Biochemist: Which surface of the target does this minibinder cover?

Structural biologist: A patch of loops and helices on a copper-binding protein from Parvibaculum, mixing nonpolar side chains with glutamates and glutamines. All structures and effects on binding here come from computed models and their assessment, not from measurement.

Biochemist: The target sequence is: MKMRFAALLTASLALATSSAFASDMDDGHNHAAAYGEPGDAKKADRTVTIEATEIAFNVKELTFRKGETVRFVFVNKGEQPHEFMIADAAELADHRQMMQQMAGMSMESMGHKSPNAISTEPGETKELVWTFTNAGEFQFACNYPGHAEVGMEGKIVVK

The starting binder is: QPSFSRYEQSILRLFERLARQSRRNGSDLSAQLRRLLRYVNRQGSNREFKRIFRRLFREFLRDQ

Computed backbone of the complex, before any changes:
Amino acid sequence: MKMRFAALLTASLALATSSAFASDMDDGHNHAAAYGEPGDAKKADRTVTIEATEIAFNVKELTFRKGETVRFVFVNKGEQPHEFMIADAAELADHRQMMQQMAGMSMESMGHKSPNAISTEPGETKELVWTFTNAGEFQFACNYPGHAEVGMEGKIVVK
Amino acid sequence: QPSFSRYEQSILRLFERLARQSRRNGSDLSAQLRRLLRYVNRQGSNREFKRIFRRLFREFLRDQ
Repeated sequence: MKMRFAALLTASLALATSSAFASDMDDGHNHAAAYGEPGDAKKADRTVTIEATEIAFNVKELTFRKGETVRFVFVNKGEQPHEFMIADAAELADHRQMMQQMAGMSMESMGHKSPNAISTEPGETKELVWTFTNAGEFQFACNYPGHAEVGMEGKIVVK
Repeated sequence: QPSFSRYEQSILRLFERLARQSRRNGSDLSAQLRRLLRYVNRQGSNREFKRIFRRLFREFLRDQ
């Protein structure tokens, strides 16, 4: 089953560019996303550690340069599963609504892959390598039901 | 008690975690708890869950 959420996730950002995502999607939505694309760890310019403690990230705003490749190390120090997803505001909102409608089912249970997201169980550490290809304002969030709404989110500024 | 959906159970677990955090701080109802109550109130379809959640929230305040 192909991951179809990528087309849904990109439609909210630039409706004119969503048609560019309709081509061949080997890993889902890695084409033309405004907030970037998967990066090469060997070319990472910076490593950033993101910690989840209870229902909060340890940071609220991050600033990067256009073209920067960042190795995110996501550490779940809380007692619940948490997600670290990078996108624009509209895609994050659509993703949260999808998870709410699916009763909080795991992404694996729904057959979804999200190259722009990592999920962790309590005590886990996982990495996401991302290249920010365009300047703009983007976000990160945990999309488990209610978490972003109570403040588990942050801003990404790419200059 | 009625059987709650997986979604509703996840919201109750979130409430439990935020309430425990608020008790450890020993002060105000946290901004996160207020945001959660607002979020639950905006849900349009499960009136019984909302009534039960609001009751739990009031009981938490009373037990502070």

How do they meet?

Structural biologist: The binder's first helix lays Tyr7 against target Gln100 and Pro145, and Leu14 against target Ile55, Gly146 and His147. Its second helix surrounds target Val150 with Gln32, Arg35 and Leu36. Each step makes replacements in the binder's parent sequence, the best design so far.

Biochemist: What does Tyr7Glu/Leu18Phe/Arg24Met/Gln43Glu do?

Structural biologist: The predicted effect is strongly negative, with no reliable placement of the binder. Tyr7 loses the ring that covers target Pro145, and Leu18, beside target Ile55, grows bulkier. Either could matter; the other two positions only graze the target.

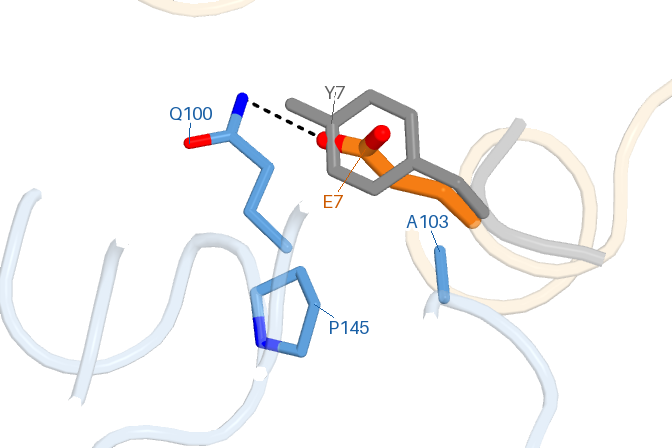
Tyr7Glu near target Gln100, Ala103 and Pro145, with the old side chain gray, the new one orange and target residues blue. The close-ups each come from a single predicted structure, whose polar contacts are dashed; the text counts only contacts that most of the models share.

Biochemist: And Tyr7Leu/Arg24Lys/Leu36Gly/Tyr39Ala?

Structural biologist: It is predicted to be very harmful, leaving the docking uncertain. Binder Leu36 no longer has a side chain to offer target Val150, and Tyr39 loses the hydroxyl that hydrogen-bonds to target Gln100. Glycine may also loosen the helix.

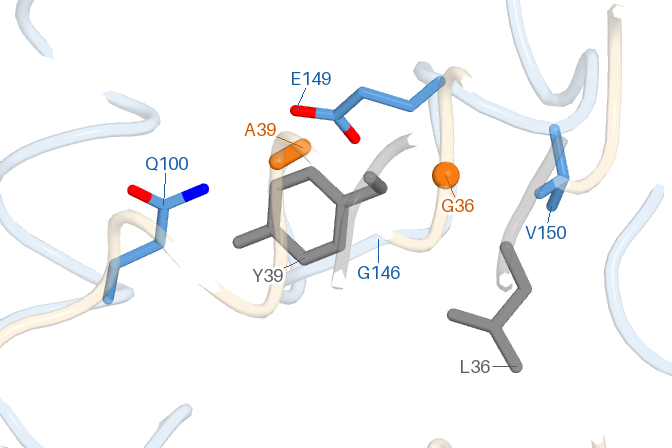
Tyr39Ala and Leu36Gly beside target Gln100, Glu149 and Val150.

Biochemist: How does Tyr7His/Leu18Tyr/Arg35His/Leu36Arg fare?

Structural biologist: It is computed to be highly unfavorable, and no dependable complex emerges. The leucines facing target Ile55 and Val150 become larger and more polar, plausibly a poor match for those greasy partners, though no replacement is isolated.

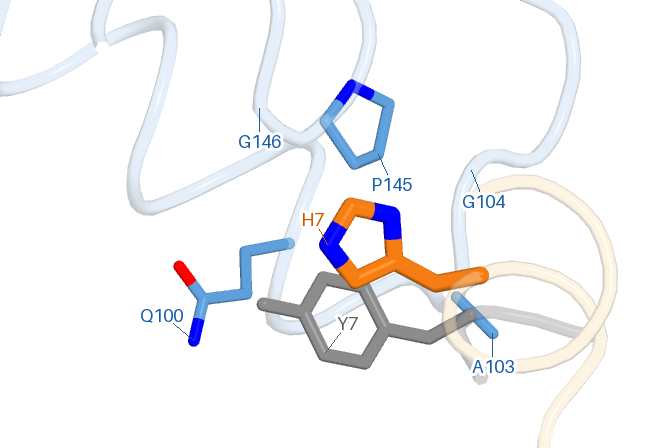
Tyr7His laid onto the earlier pose, near target Gln100 and Pro145.

Biochemist: What about Tyr39Trp alone?

Structural biologist: The predicted effect is sharply negative. In this parent, Tyr39 hydrogen-bonds to target Gln100 and leans on Glu149. Tryptophan is larger and lacks the hydroxyl, but with no trustworthy arrangement to inspect, the cause is unclear.

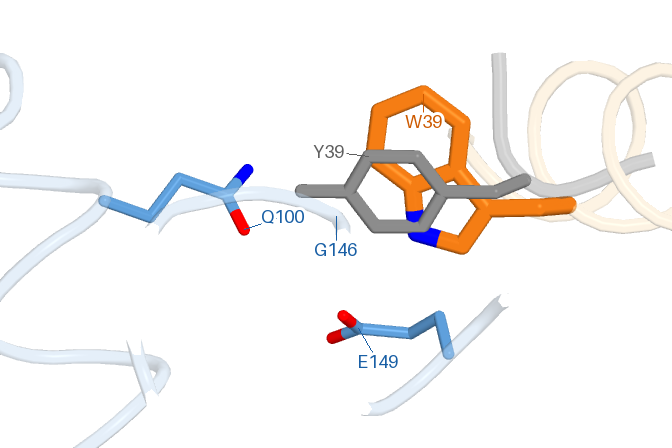
Tyr39Trp laid onto the earlier pose, near target Gln100, Gly146 and Glu149.

Biochemist: And Ser45Pro?

Structural biologist: This is predicted to be very harmful, and the binder's position becomes uncertain. Ser45 sits in a binder loop without persistent target contact, so the contacts offer no explanation.

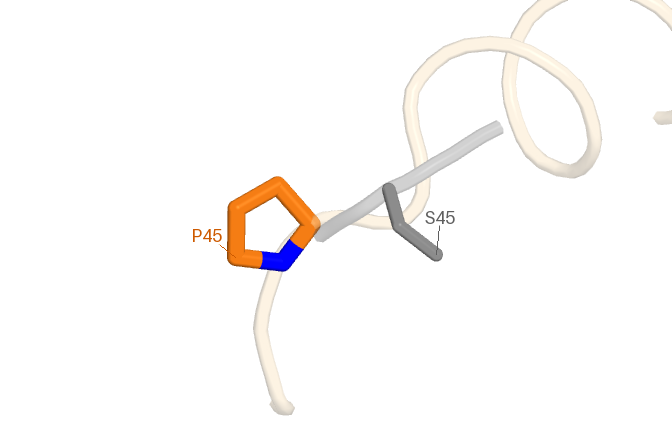
Ser45Pro laid onto the earlier pose, with no target residue close enough to draw.

Biochemist: What happens with Asp28Arg?

Structural biologist: The predicted effect is positive, and this becomes the parent sequence. Neither side chain in this binder loop holds a steady contact with the target. Reversing the charge might suit the acidic residues around the site, but that is conjecture.

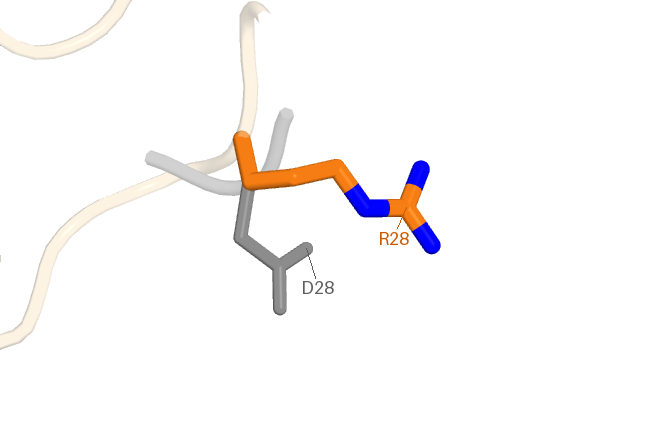
Asp28Arg, with no target residue close enough to draw.

Biochemist: How does Tyr39Trp behave in this parent?

Structural biologist: It is predicted to be harmless, though it brings no gain and is not kept. Binder Tyr39 now rests on target Gly146 and Glu149, without the hydrogen bond to Gln100. Tryptophan retains Glu149 as the binder shifts, so the earlier penalty seems to depend on context.

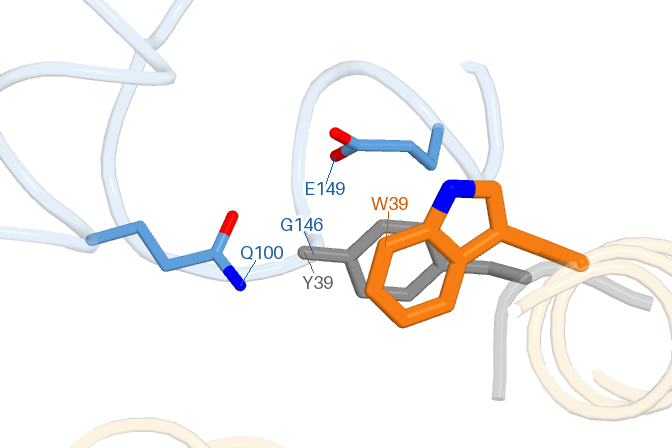
Tyr39Trp beside target Gln100, Gly146 and Glu149.

Biochemist: And Ser10Gly/Arg35Lys?

Structural biologist: The computed effect is neutral, so the parent stands. Glycine gives up the serine's contact with target Pro145, while lysine lies against target Val150 as arginine does, probably because both have long hydrocarbon stems.

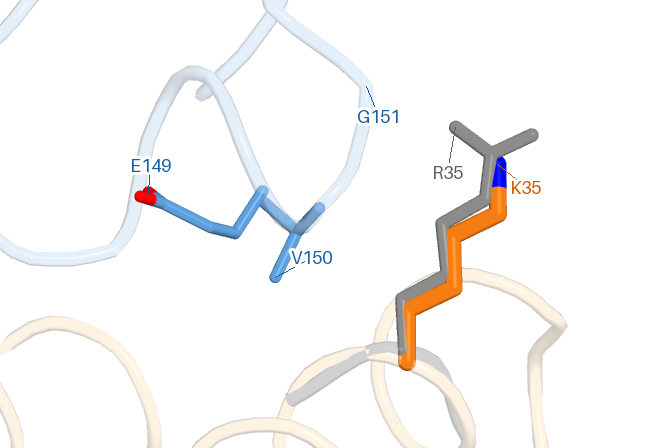
Arg35Lys near target Glu149, Val150 and Gly151.

Biochemist: What comes of Ile11Lys/Gln21Lys?

Structural biologist: The pair is computed to be unfavorable. Binder Lys21 gains a hydrogen bond to the backbone of target Glu54, and Gln32 one to that of Val150. However, position 11 leaves target Pro145, as do binder Tyr7 and Ser10. Uncovering that proline may cost more than the new bonds repay.

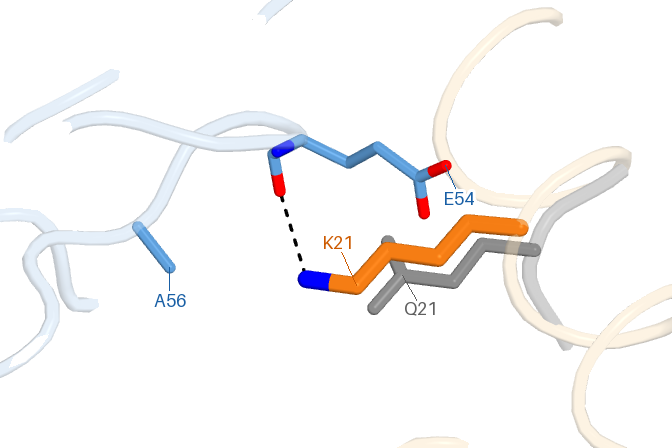
Gln21Lys near target Glu54 and Ala56.

Biochemist: What about Leu18Phe/Gln32Asn/Arg35Lys/Tyr39Arg?

Structural biologist: The predicted effect is heavily negative, with no convincing docking. Binder Gln32 hydrogen-bonds to the backbone of target Ile55, and the shorter asparagine may not reach. Altered packing at binder positions 18 and 39 could also contribute.

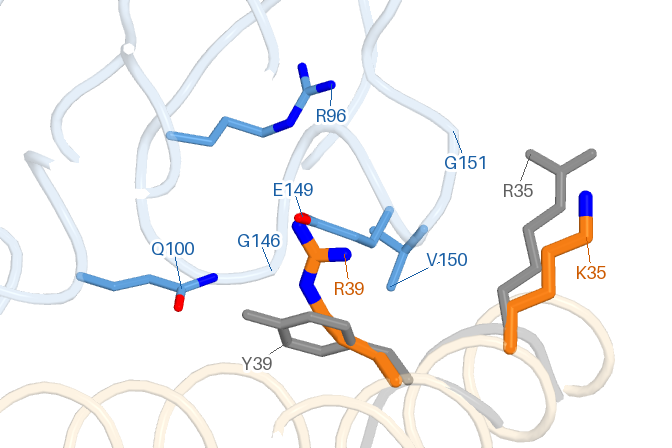
Tyr39Arg and Arg35Lys laid onto the earlier pose, near target Gln100, Glu149 and Val150.

Biochemist: And Tyr7Leu/Leu18Phe/Arg20Tyr/Gln32Ile?

Structural biologist: That set is predicted to be very harmful, leaving the complex unresolved. Isoleucine's side chain cannot make Gln32's hydrogen bond, and leucine lacks the flat face Tyr7 presents to target Pro145. Added nonpolar groups evidently don't compensate.

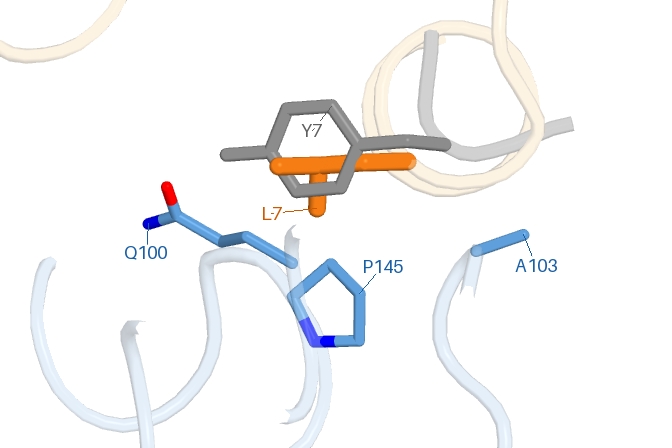
Tyr7Leu laid onto the earlier pose, near target Gln100, Ala103 and Pro145.

Biochemist: How does Tyr7Asn/Ile11Tyr/Arg24Tyr/Tyr39Gln do?

Structural biologist: It is computed to be strongly unfavorable, without a credible binding arrangement. Amides replace the rings facing target Pro145 and Glu149, and a bulky tyrosine displaces binder Ile11, also beside Pro145. The blame cannot be divided among them.

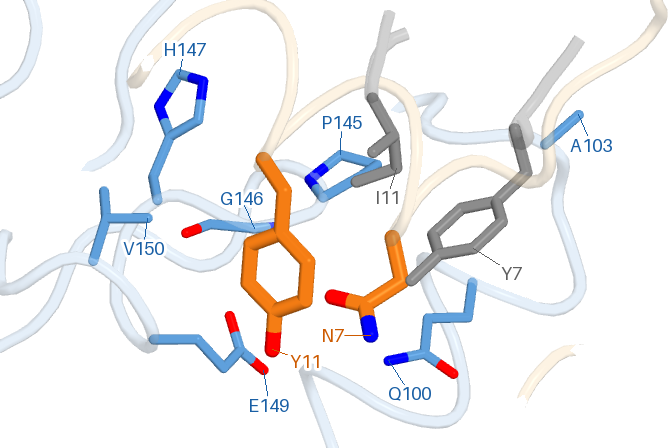
Tyr7Asn and Ile11Tyr laid onto the earlier pose, near target Gln100, Pro145 and Gly146.

Biochemist: And Arg35Tyr by itself?

Structural biologist: The predicted effect is strongly negative. The binder docks differently: position 35 abandons target Val150 for Glu91, Asp94, His95 and Met98, hydrogen-bonding to His95. A rigid, uncharged ring may suit the original spot less than a flexible, positive chain.

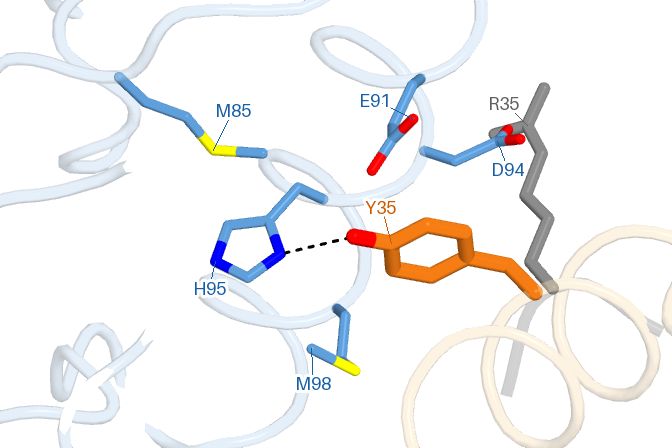
Arg35Tyr with the old binder laid onto the new pose, near target Glu91, Asp94, His95 and Met98.

Biochemist: What does Arg6Ala/Ile11Leu/Arg17Phe/Tyr39Trp give?

Structural biologist: It is predicted to be helpful, and all four enter the parent sequence. Binder Phe17 sacrifices arginine's salt bridge to target Glu79 but lies against Ile55, Glu79 and Gln80. Binder Ala6 still meets target Ala103, Leu11 skims Pro145, and Trp39 keeps Glu149. Covering the nonpolar Ile55 is a plausible benefit, though credit belongs to the set.

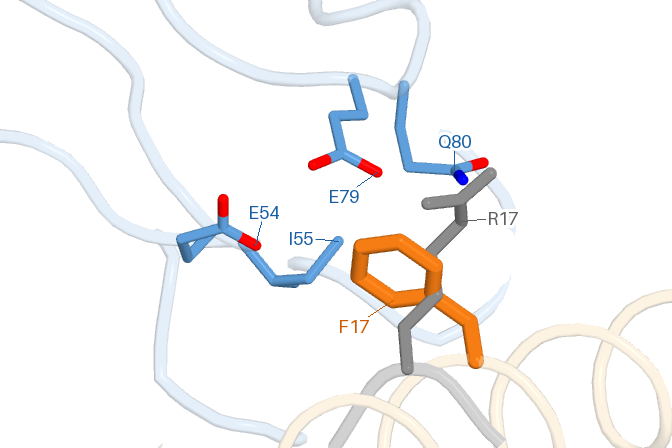
Arg17Phe beside target Glu54, Ile55, Glu79 and Gln80.

Biochemist: What does Ser45Pro do in this background?

Structural biologist: Here it is predicted to be harmless, and the parent is unchanged. The loop position still makes no lasting contact, although binder Tyr7 picks up target Met99 and Leu11 settles against Pro145. The earlier loss is therefore no general rule against proline here.

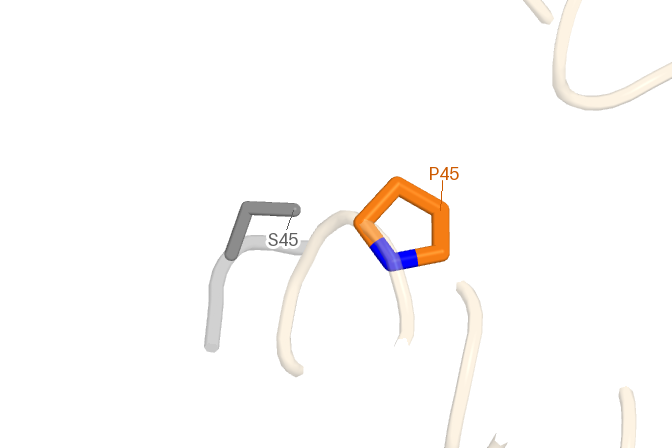
Ser45Pro with the old binder laid onto the new pose and no target residue close enough to draw.

Biochemist: And Tyr7Leu/Leu18Met/Gln32Trp/Arg35Ile?

Structural biologist: The combination is computed to be highly unfavorable, and its placement is unreliable. In the parent, Gln32 hydrogen-bonds to the backbone of target Glu54 and Ile55, a role bulky tryptophan is unlikely to fill. The binder also loses Tyr7's ring and Arg35's long stem.

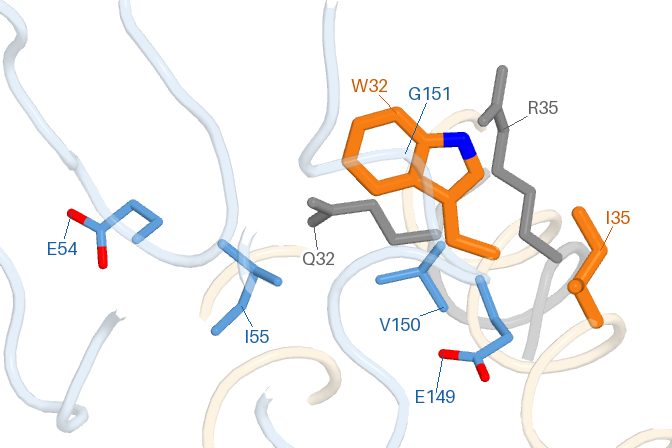
Gln32Trp and Arg35Ile near target Glu54, Ile55 and Val150.

Biochemist: What about Ser5Thr/Ser10Gly?

Structural biologist: The predicted effect is positive, and both join the parent sequence. Thr5, in a binder loop, reaches target Ala103, which serine does not steadily touch, while Gly10 only brushes Met107 and Pro145. The binder shifts, bringing Ala6 to target Ser106, Leu11 to Pro145 and Leu14 to Val150, as Phe17 leaves Glu79. An extra methyl and the room left by glycine may together allow closer seating.

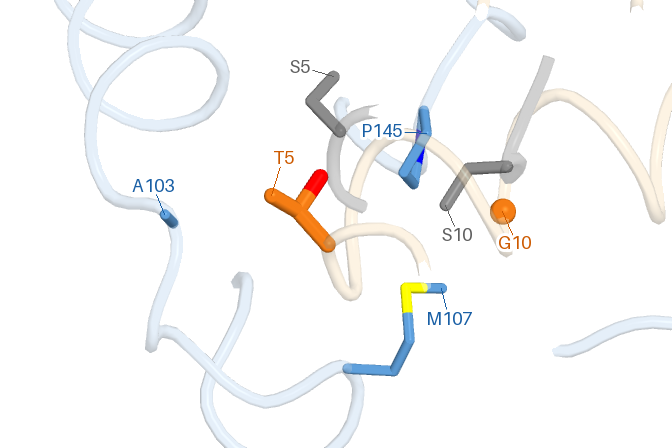
Ser10Gly and Ser5Thr near target Ala103, Met107 and Pro145.

Biochemist: And Ala6Ser/Arg13Trp/Gln21Glu/Gln32Asp?

Structural biologist: This is predicted to be very harmful. Binder Ser6 gains hydrogen bonds to the backbone of target Ala103 and Met105, and Trp13 meets Gln80. But Asp32 loses the bond to target Ile55 and hardly reaches Val150, while Glu21 drops its faint contact with Glu54. Aspartate cannot donate glutamine's hydrogen bond, and both new acids may be repelled by target Glu54.

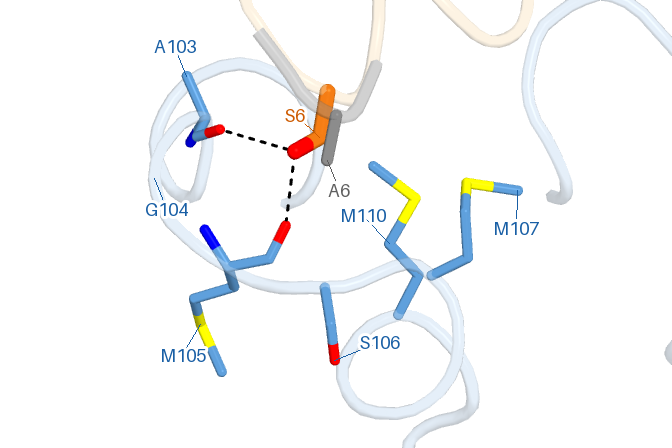
Ala6Ser near target Ala103, Met105 and Ser106.

Biochemist: Which design comes out best overall?

Structural biologist: The one carrying Ser5Thr/Arg6Ala/Ser10Gly/Ile11Leu/Arg17Phe/Asp28Arg/Tyr39Trp. It is predicted to be far more favorable than the start, with a confidently modelled interface. Its sequence is: QPSFTAYEQGLLRLFEFLARQSRRNGSRLSAQLRRLLRWVNRQGSNREFKRIFRRLFREFLRDQ

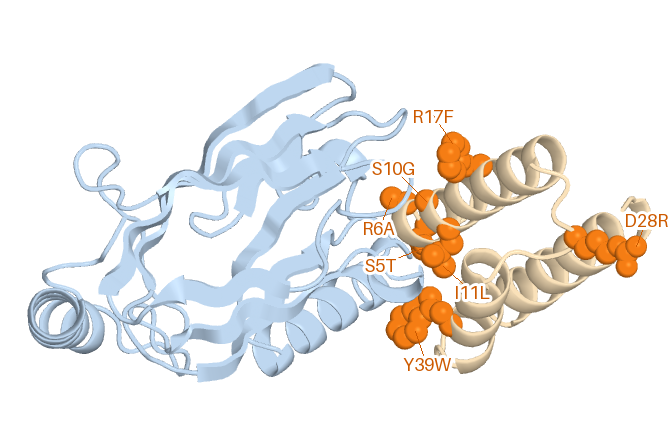
The final complex, target pale blue and binder pale orange, with side chains that differ from the start as orange spheres.

Biochemist: So what does this target want from a binder?

Structural biologist: The predictions favor nonpolar cover for target Pro145, Ile55 and Val150. On the binder's first helix, that means a ring at Tyr7 and an aliphatic chain at Leu11 over Pro145, with Leu14 and Phe17 against Ile55. Small residues at binder positions 5, 6 and 10 suit the loop around target Ala103.

On the second helix, they favor Gln32 for hydrogen bonding to the backbone of target Ile55, Leu36 and a long basic chain at 35 beside target Val150, and tyrosine or tryptophan at 39 against target Glu149. Arginine is preferred to aspartate at binder position 28, despite making no steady contact.

They argue against tyrosine at binder position 35, and against buying new hydrogen bonds at the expense of contact with target Pro145 or Val150. Every variant replacing binder Tyr7, Leu18, Gln32 or Leu36 is predicted to be much worse, so those are best retained, although each changes only alongside other replacements.